Student: Which surface of the target, the SCP-like extracellular protein from Cyanophyceae, does this antibody Fv cover?

The target sequence is: MLASHNRYRTELNLPPLRWSDQLAQNAQGWANELAARGGRRLVHSQGTGEGENLWMGTSGYFSYDDMVAGWGDEKRHFRPGTFPNVSTTGNWADVGHYTQIIWRDTTHVGCALSTAGGNDILVCRYSPPGNYYGRRVY

The starting antibody is: VH: QVQLVQSGAEVKKPGASVKVSCKASGYTFTYLAIHWVRQAPGQGLEWMGWITPEDGTANYAQKVQGRVTMTADTSTSTAYMDLRSLRSDDTAVYYCARQDDRYGLSVWGQGTTVTVSS VL: DIVMTQTPLSLSVTPGQPASISCKSSQSVVGYGGRTLLYWYLQKPGQPPQLLIYEGSNRFSGVPDRFSGSGSGTDFTLKISRVEAEDVGIYYCMQWLTASATFGQGTKVEIK

Here is the predicted structure of the unmutated complex.
């Protein structure tokens, strides 16, 4: 997971993220909560002060690299610039997972997986959080 | 310590323009957006737009689109708001405020009174 | 633009009594990562606005603990548990979910 994140950052000459066990533990807590809810819907946590990327898909079909690539592939719609004017589609939500991965000021990531309802659920947490309006992504 | 210090009061006639300055200190000016917010006498706060000093990107409120230009001079750490084709209802106190990511508009300038009268 | 509606627009409070201000948005102000992009400001007489509450419920540095923010989605509340003379002024909610921030109309708080 860390190496997959840093592949996207390295191609832009950005400092690599470092792993945080605390962010991973926080991510595990939310992944377990989503699993406890049935594993059928992605819902963001609230009030954490951390960035958050969520992924869900059929259990056993996807590697961690596949899951991170699901976020990273958004780069094909990304336009460098100042948030929120960062998508060729006109909607930053189409690139918002990717912009968090490459957010210049983010230094740490931690991720966790849970499984429920036939789905794998990946939660990644980022600190400092990204995707603020009026800031360049990089 | 972070400060935003604005230019002094202005009196203008309808049809003129005004340029208000906002000099920043105590932080890296290029990294954080500067917002402009105005307040007509006895009225509430009205957001006007923001400027990102790093690349000059600006976003304006629809109500002032076409009449306002926001700029930044990174060599002097100063943001500017230029409002053209002034009307009497542009009479207000104009504030600059620094964006602070999750904290929003946490640091405000002292305000600049602009009076538009014939 | 997202419309922010405050109620009441004015309230008169006996010192030491609680006060409550409502802010309703025309659409959800929950953004990336589940962030509640809702802010509360106090403008004391003759002063620029000052930040009280960020992201719906968090007190800014130096803000007394008698101030609290709560709510979710479209419905938000600022509470003052015990109003003091220094709390006089106009309270504004603000959203910044979109590229265009908007403020509520303001709630004037006076001591009775």
């Amino acid at each position: 997971m860390l190496a997959s994140h840093n592949r996207y950052r390295t191609e832009l000459n950005l400092p690599p993220l470092r792993w945080s066990d605390q962010l991973a533990q926080n991510a595990q807590g939310w992944a377990n909560e989503l699993a406890a809810r049935g594993g059928r819907r992605l819902v963001h946590s609230q009030g954490t002060g951390e960035g958050e990327n969520l992924w869900m898909g059929t259990s056993g079909y996807f590697s961690y690299d596949d899951m991170v690539a699901g976020w990273g592939d958004e780069k094909r719609h990304f336009r460098p610039g100042t948030f929120p004017n960062v998508s060729t589609t006109g909607n930053w939500a189409d690139v918002g997972h990717y912009t968090q991965i490459i957010w210049r000021d983010t230094t740490h990531v931690g991720c966790a997986l849970s499984t429920a309802g036939g789905n794998d659920i990946l939660v990644c947490r980022y600190s400092p959080p990204g995707n603020y309006y009026g800031r360049r992504v990089y | 310590q972070v400060q935003l210090v604005q230019s002094g009061a202005e009196v203008k006639k309808p049809g003129a323009s005004v340029k208000v300055s906002c000099k920043a200190s105590g932080y890296t000016f290029t990294y954080l957006a500067i917002h402009w917010v105005r307040q007509a006498p006895g009225q509430g706060l009205e957001w006007m737009g923001w400027i990102t000093p790093e690349d000059g990107t600006a976003n304006y409120a629809q109500k002032v689109q076409g009449r306002v230009t926001m700029t930044a001079d990174t060599s002097t750490s100063t943001a500017y708001m230029d409002l053209r084709s002034l009307r009497s209802d542009d009479t207000a106190v104009y504030y600059c405020a620094r964006q602070d990511d999750r904290y929003g508009l946490s640091v405000w300038g002292q305000g600049t009174t602009v009076t538009v009268s014939s | 633009d997202i419309v922010m509606t405050q109620t009441p627009l004015s309230l008169s409070v006996t010192p030491g009594q609680p006060a409550s201000i409502s802010c309703k948005s025309s659409q959800s102000v929950v953004g990336y990562g589940g962030r509640t992009l809702l802010y509360w400001y106090l403008q004391k007489p003759g002063q620029p606005p000052q930040l009280l509450i960020y992201e719906g419920s968090n007190r800014f540095s130096g803000v007394p603990d008698r101030f609290s923010g709560s709510g979710s989605g479209t419905d938000f509340t600022l509470k003052i548990s015990r109003v003091e003379a220094e709390d006089v002024g106009i309270y504004y909610c603000m959203q910044w979910l979109t590229a265009s921030a908007t403020f509520g109309q303001g709630t004037k708080v006076e001591i009775k």

Tutor: It covers mostly loops, especially target Gly130 to Arg136, with some neighboring strand and helix residues. Numbering is sequential along each chain, and antibody residues are marked VH or VL. Every structure is computed, and every statement about binding is a prediction from a modeled interface rather than a measurement. Each mutant is compared with the parent sequence, the best design so far.

Student: VL Trp96 in CDR-L3 rests against target Tyr133. What does W96G do?

Tutor: Predicted binding is greatly reduced, and the parent sequence stays. The mutant has no reliable modeled pose. Glycine removes the whole ring and loosens the backbone, so both packing and loop shape probably suffer.

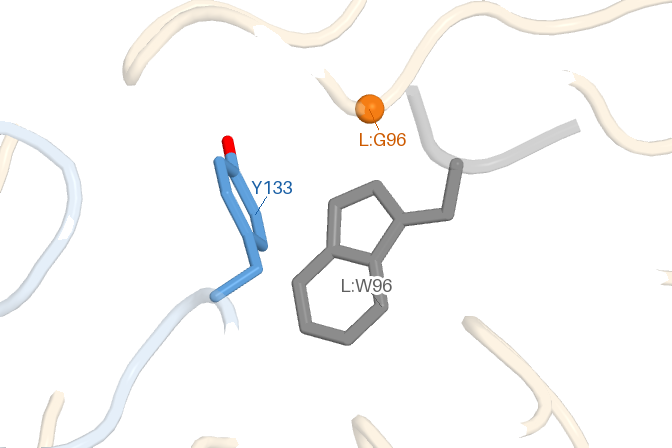
VL W96G beside target Tyr133, with the old side chain in gray, the new residue in orange and the target in blue. The close-ups each come from a single predicted structure, whose polar contacts are dashed; the discussion ignores those that don't recur across predictions.

Student: VL Gly33 in CDR-L1 just grazes target His44, Ser45 and Glu52. How does G33N fare?

Tutor: Predicted affinity is much lower, so it is dropped. No dependable complex emerges. Perhaps there is no room for a side chain, or the loop needs backbone angles that suit glycine.

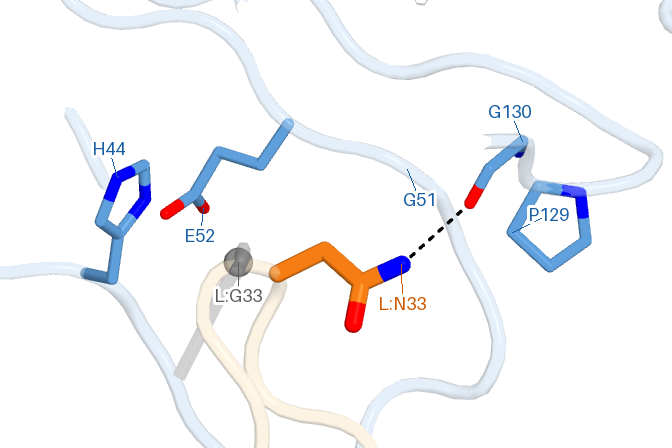
VL G33N with target His44, Gly51, Glu52, Pro129 and Gly130.

Student: VH Asp101 in CDR-H3 lies against target Tyr132 and Arg135, forming a salt bridge with the arginine. What about D101W?

Tutor: It is computed to be highly unfavorable and is set aside. Its placement is uncertain, but tryptophan cannot supply the negative charge, and its bulk may crowd the site.

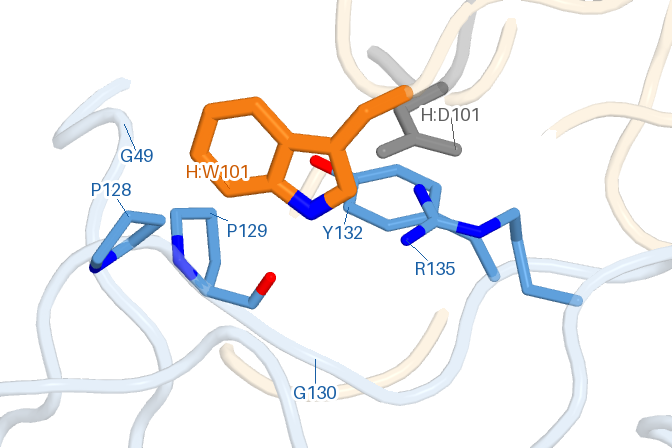
VH D101W laid onto the parent sequence's pose, with target residues including Gly49, Tyr132 and Arg135.

Student: VL Tyr32 hydrogen bonds to target Asn53, Gln100 and the Glu52 backbone, and presses against Trp92, Gln100 and Asn131. What happens with Y32F?

Tutor: Predicted binding is essentially unchanged, and tyrosine stays. Phenylalanine keeps only the contact with target Trp92, while VL Arg35 gains a hydrogen bond to target Tyr132. That may compensate, or the hydroxyl's bonds may barely repay the cost of taking it out of water.

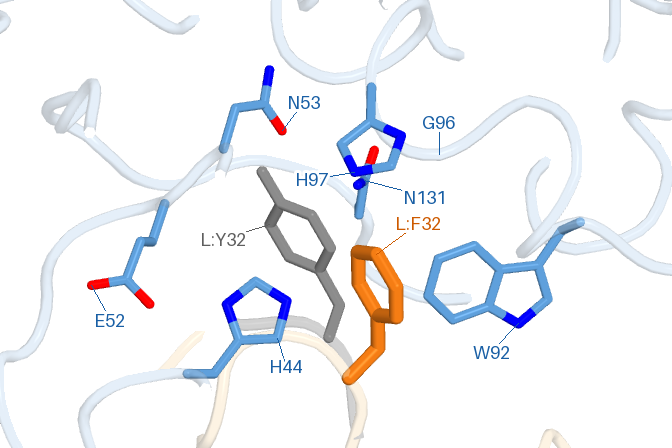
VL Y32F with target residues including Glu52, Asn53, Trp92 and Asn131.

Student: Back at VL Gly33, which brushes target His44, Ser45 and Glu52, what does G33M give?

Tutor: Much lower predicted affinity, so glycine remains. Again there is no trustworthy pose. Since polar asparagine and nonpolar methionine fare alike, space or backbone shape is a likelier cause than polarity.

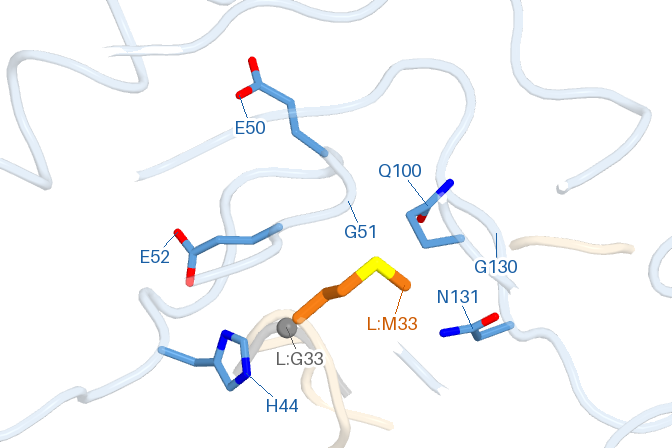
VL G33M with target residues including His44, Glu52, Gln100 and Asn131.

Student: VL Leu97 in CDR-L3 hydrogen bonds through its backbone to target Tyr133. And L97A?

Tutor: Predicted binding is improved, and this mutant becomes the parent sequence. Alanine keeps the same backbone bond, so the contacts don't explain the gain. A smaller side chain may let the loop settle more easily.

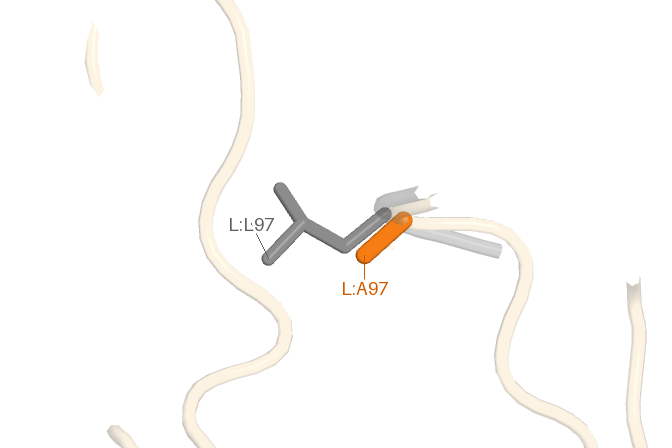
VL L97A, with no target residue close enough to be drawn.

Student: VL Arg35 in CDR-L1 hydrogen bonds to the target's Gly130 backbone and leans on its Tyr132. How does R35F compare?

Tutor: It is computed to be strongly unfavorable, and arginine is retained. The ring lies instead against target Gly49, Glu50, Gly51 and Pro129, while VL Tyr32 loses its bond to target Glu52 and its packing against Gln100. Phenylalanine's side chain cannot donate a hydrogen bond, and losing that anchor probably shifts the loop.

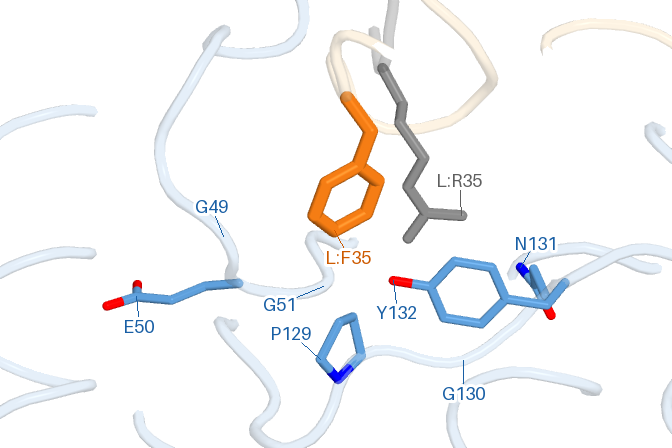
VL R35F with target residues including Gly49, Glu50, Pro129, Gly130 and Tyr132.

Student: Its neighbor VL Thr36 makes only glancing contact with target Gln46. What comes of T36I?

Tutor: Predicted affinity is higher, so T36I joins L97A in the parent sequence. Isoleucine still hardly reaches Gln46, but VL Tyr32 now meets target Gly51, and VL Arg35 gains a hydrogen bond to target Tyr132. The larger, nonpolar side chain may help by positioning the rest of CDR-L1.

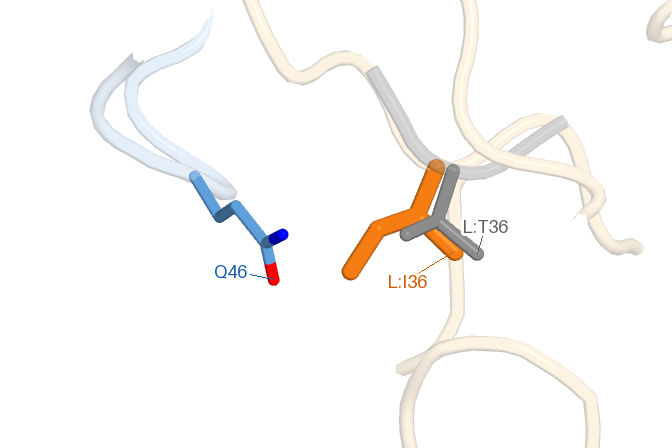
VL T36I beside target Gln46.

Student: VL Val30 also skims target Gln46. What does V30L change?

Tutor: Predicted binding stays about level, and the parent sequence keeps valine. The longer leucine does settle against Gln46, but this contact with a polar residue seems worth little alone.

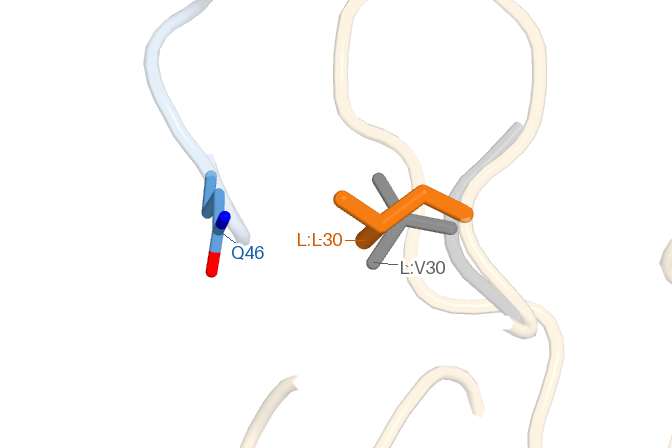
VL V30L beside target Gln46.

Student: VH Ala58 in CDR-H2 has no consistent contact with the target. What about A58P?

Tutor: It is computed to be roughly neutral and is not carried forward. Proline makes no lasting contact either. VH Trp50 trades target Thr82 for Tyr133, and VH Asp101 gains packing against target Arg135 but nears the like charge of target Asp105. These shifts may cancel.

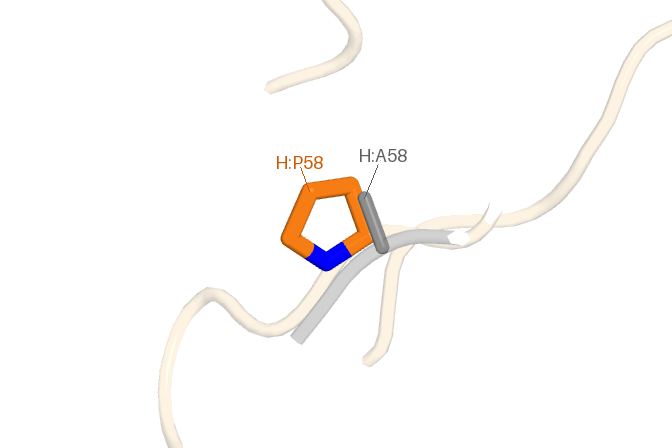
VH A58P, with no target residue near enough to be drawn.

Student: In the parent sequence, VH Asp101 touches target Tyr132 and pairs with Arg135. How does D101P do?

Tutor: Predicted binding is sharply reduced, so aspartate stays. Proline touches Tyr132 and forms a backbone hydrogen bond to it, but the salt bridge is gone. VH Arg102 also loses target Tyr132, and VL Arg35 loses its bonds to the target's Gly130 and Asn131 backbone. Together with D101W, this suggests the charge matters, though both replacements could also distort the loop.

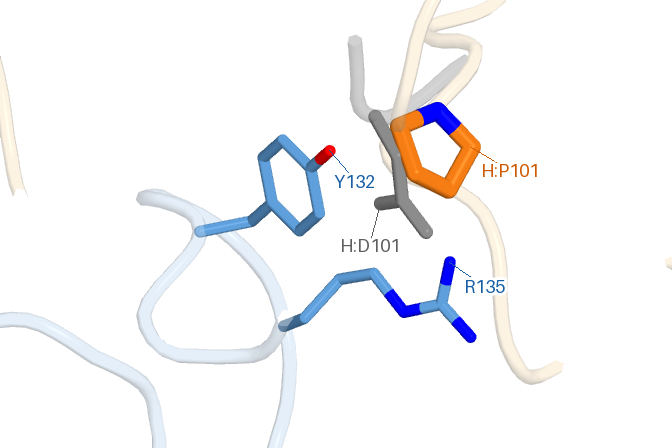
VH D101P with target Tyr132 and Arg135.

Student: VH Gln99 in CDR-H3 now only brushes target Tyr132, Tyr133 and Arg135, VL Val30 grazes target Gln46, and VL Ala101 in CDR-L3 has no stable contact. What if VH Q99A, VL V30L and VL A101M come together?

Tutor: The combination is computed to be favorable, and all three enter the parent sequence. VL Leu30 rests against target Gln46, while VH Ala99 and VL Met101 make no persistent target contact. VH Trp50 exchanges target Thr82 for Pro84 and Tyr133, VL Gly34 gains a backbone hydrogen bond with target Gly47, and VL Tyr32 loses its bond to target Gln100. The loops may be seated better, but no single mutation can take the credit.

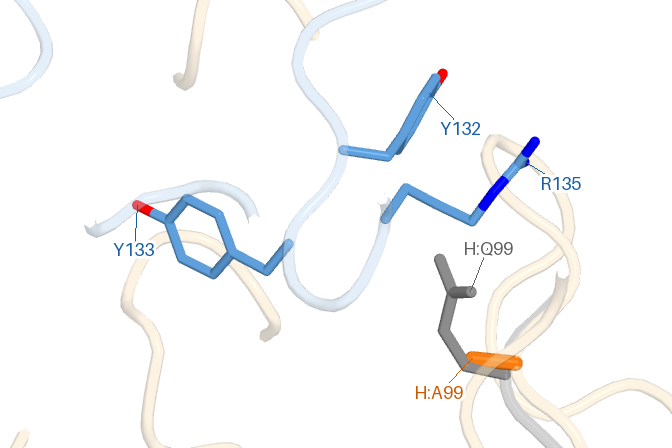
VH Q99A with target Tyr132, Tyr133 and Arg135.

Student: With VL Gly34 bonded backbone to backbone with target Gly47, what does G34Y do?

Tutor: Predicted affinity is far lower, and glycine is kept. Tyrosine lies against target His44, but the Gly47 bond disappears. VL Tyr32 loses its contacts with target Gly51 and Glu52, and VH Trp50 loses target Pro84. The ring probably pushes a close-fitting loop away.

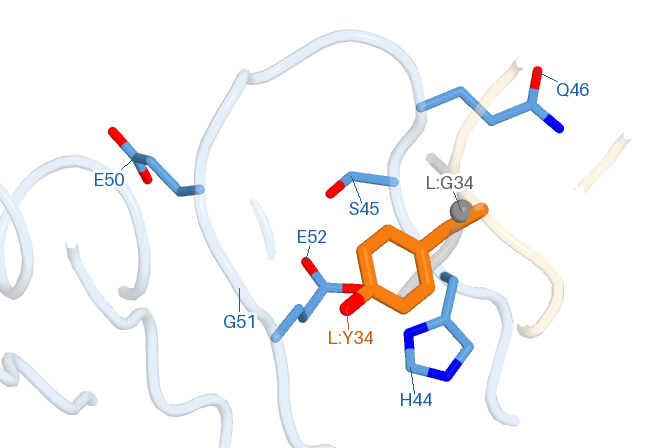
VL G34Y with target residues including His44, Gln46, Gly51 and Glu52.

Student: VH Tyr31 in CDR-H1 sits against target Arg104, and its backbone hydrogen bonds to target Arg135. What about Y31L?

Tutor: Predicted binding is about unchanged, so tyrosine remains. Leucine loses the Arg104 contact but keeps the backbone bond, suggesting that the ring contributes little.

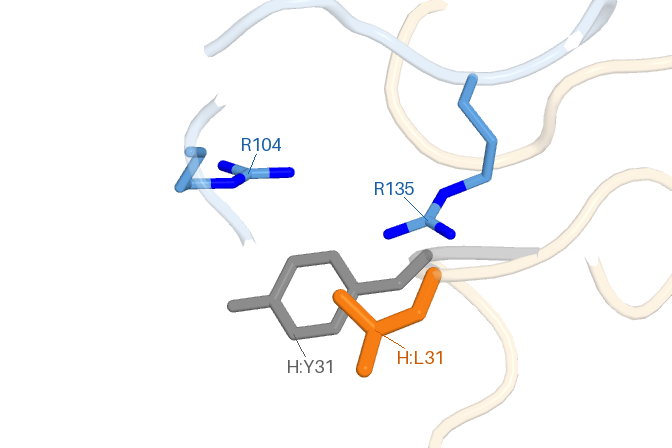
VH Y31L with target Arg104 and Arg135.

Student: Which design ranks highest overall?

Tutor: The one carrying VH Q99A with VL V30L, T36I, L97A and A101M. Its predicted binding is greatly improved over the start, and its interface is modeled with confidence.

Its sequence is: VH: QVQLVQSGAEVKKPGASVKVSCKASGYTFTYLAIHWVRQAPGQGLEWMGWITPEDGTANYAQKVQGRVTMTADTSTSTAYMDLRSLRSDDTAVYYCARADDRYGLSVWGQGTTVTVSS VL: DIVMTQTPLSLSVTPGQPASISCKSSQSVLGYGGRILLYWYLQKPGQPPQLLIYEGSNRFSGVPDRFSGSGSGTDFTLKISRVEAEDVGIYYCMQWATASMTFGQGTKVEIK

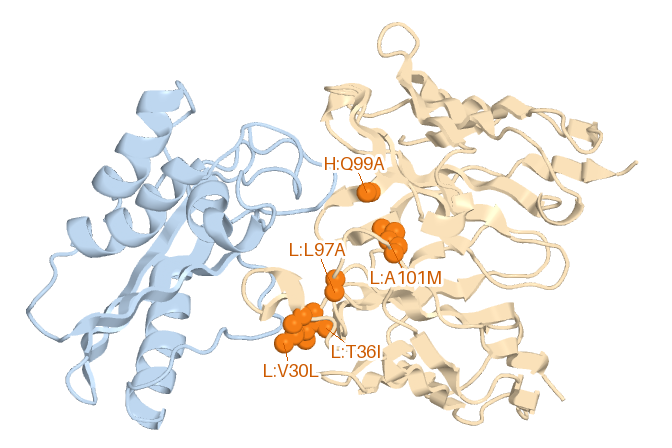
The whole final complex, with the target in pale blue, the binder in pale orange and side chains that differ from the start as orange spheres.

Student: So what does this target want from a binder?

Tutor: The predictions favor a hold on the target loop from Gly130 to Arg136: an acidic side chain at VH 101 for Arg135, arginine at VL 35 for the Gly130 backbone and Tyr132, and tryptophan at VL 96 for Tyr133. VH Trp50 adds packing, and VH Glu54 and Asp55 pair with target Arg104 and Arg136, though no mutant tests those three.

They also favor alanine at VL 97, isoleucine at VL 36 and, as a group, VH Ala99 with VL Leu30 and Met101, perhaps because these help seat the loops. VL 32 tolerates phenylalanine, and VH 31 tolerates leucine. What they disfavor is adding side chains at VL Gly33 or Gly34, stripping the ring from VL Trp96, or trading the charged VH Asp101 and VL Arg35 for nonpolar residues.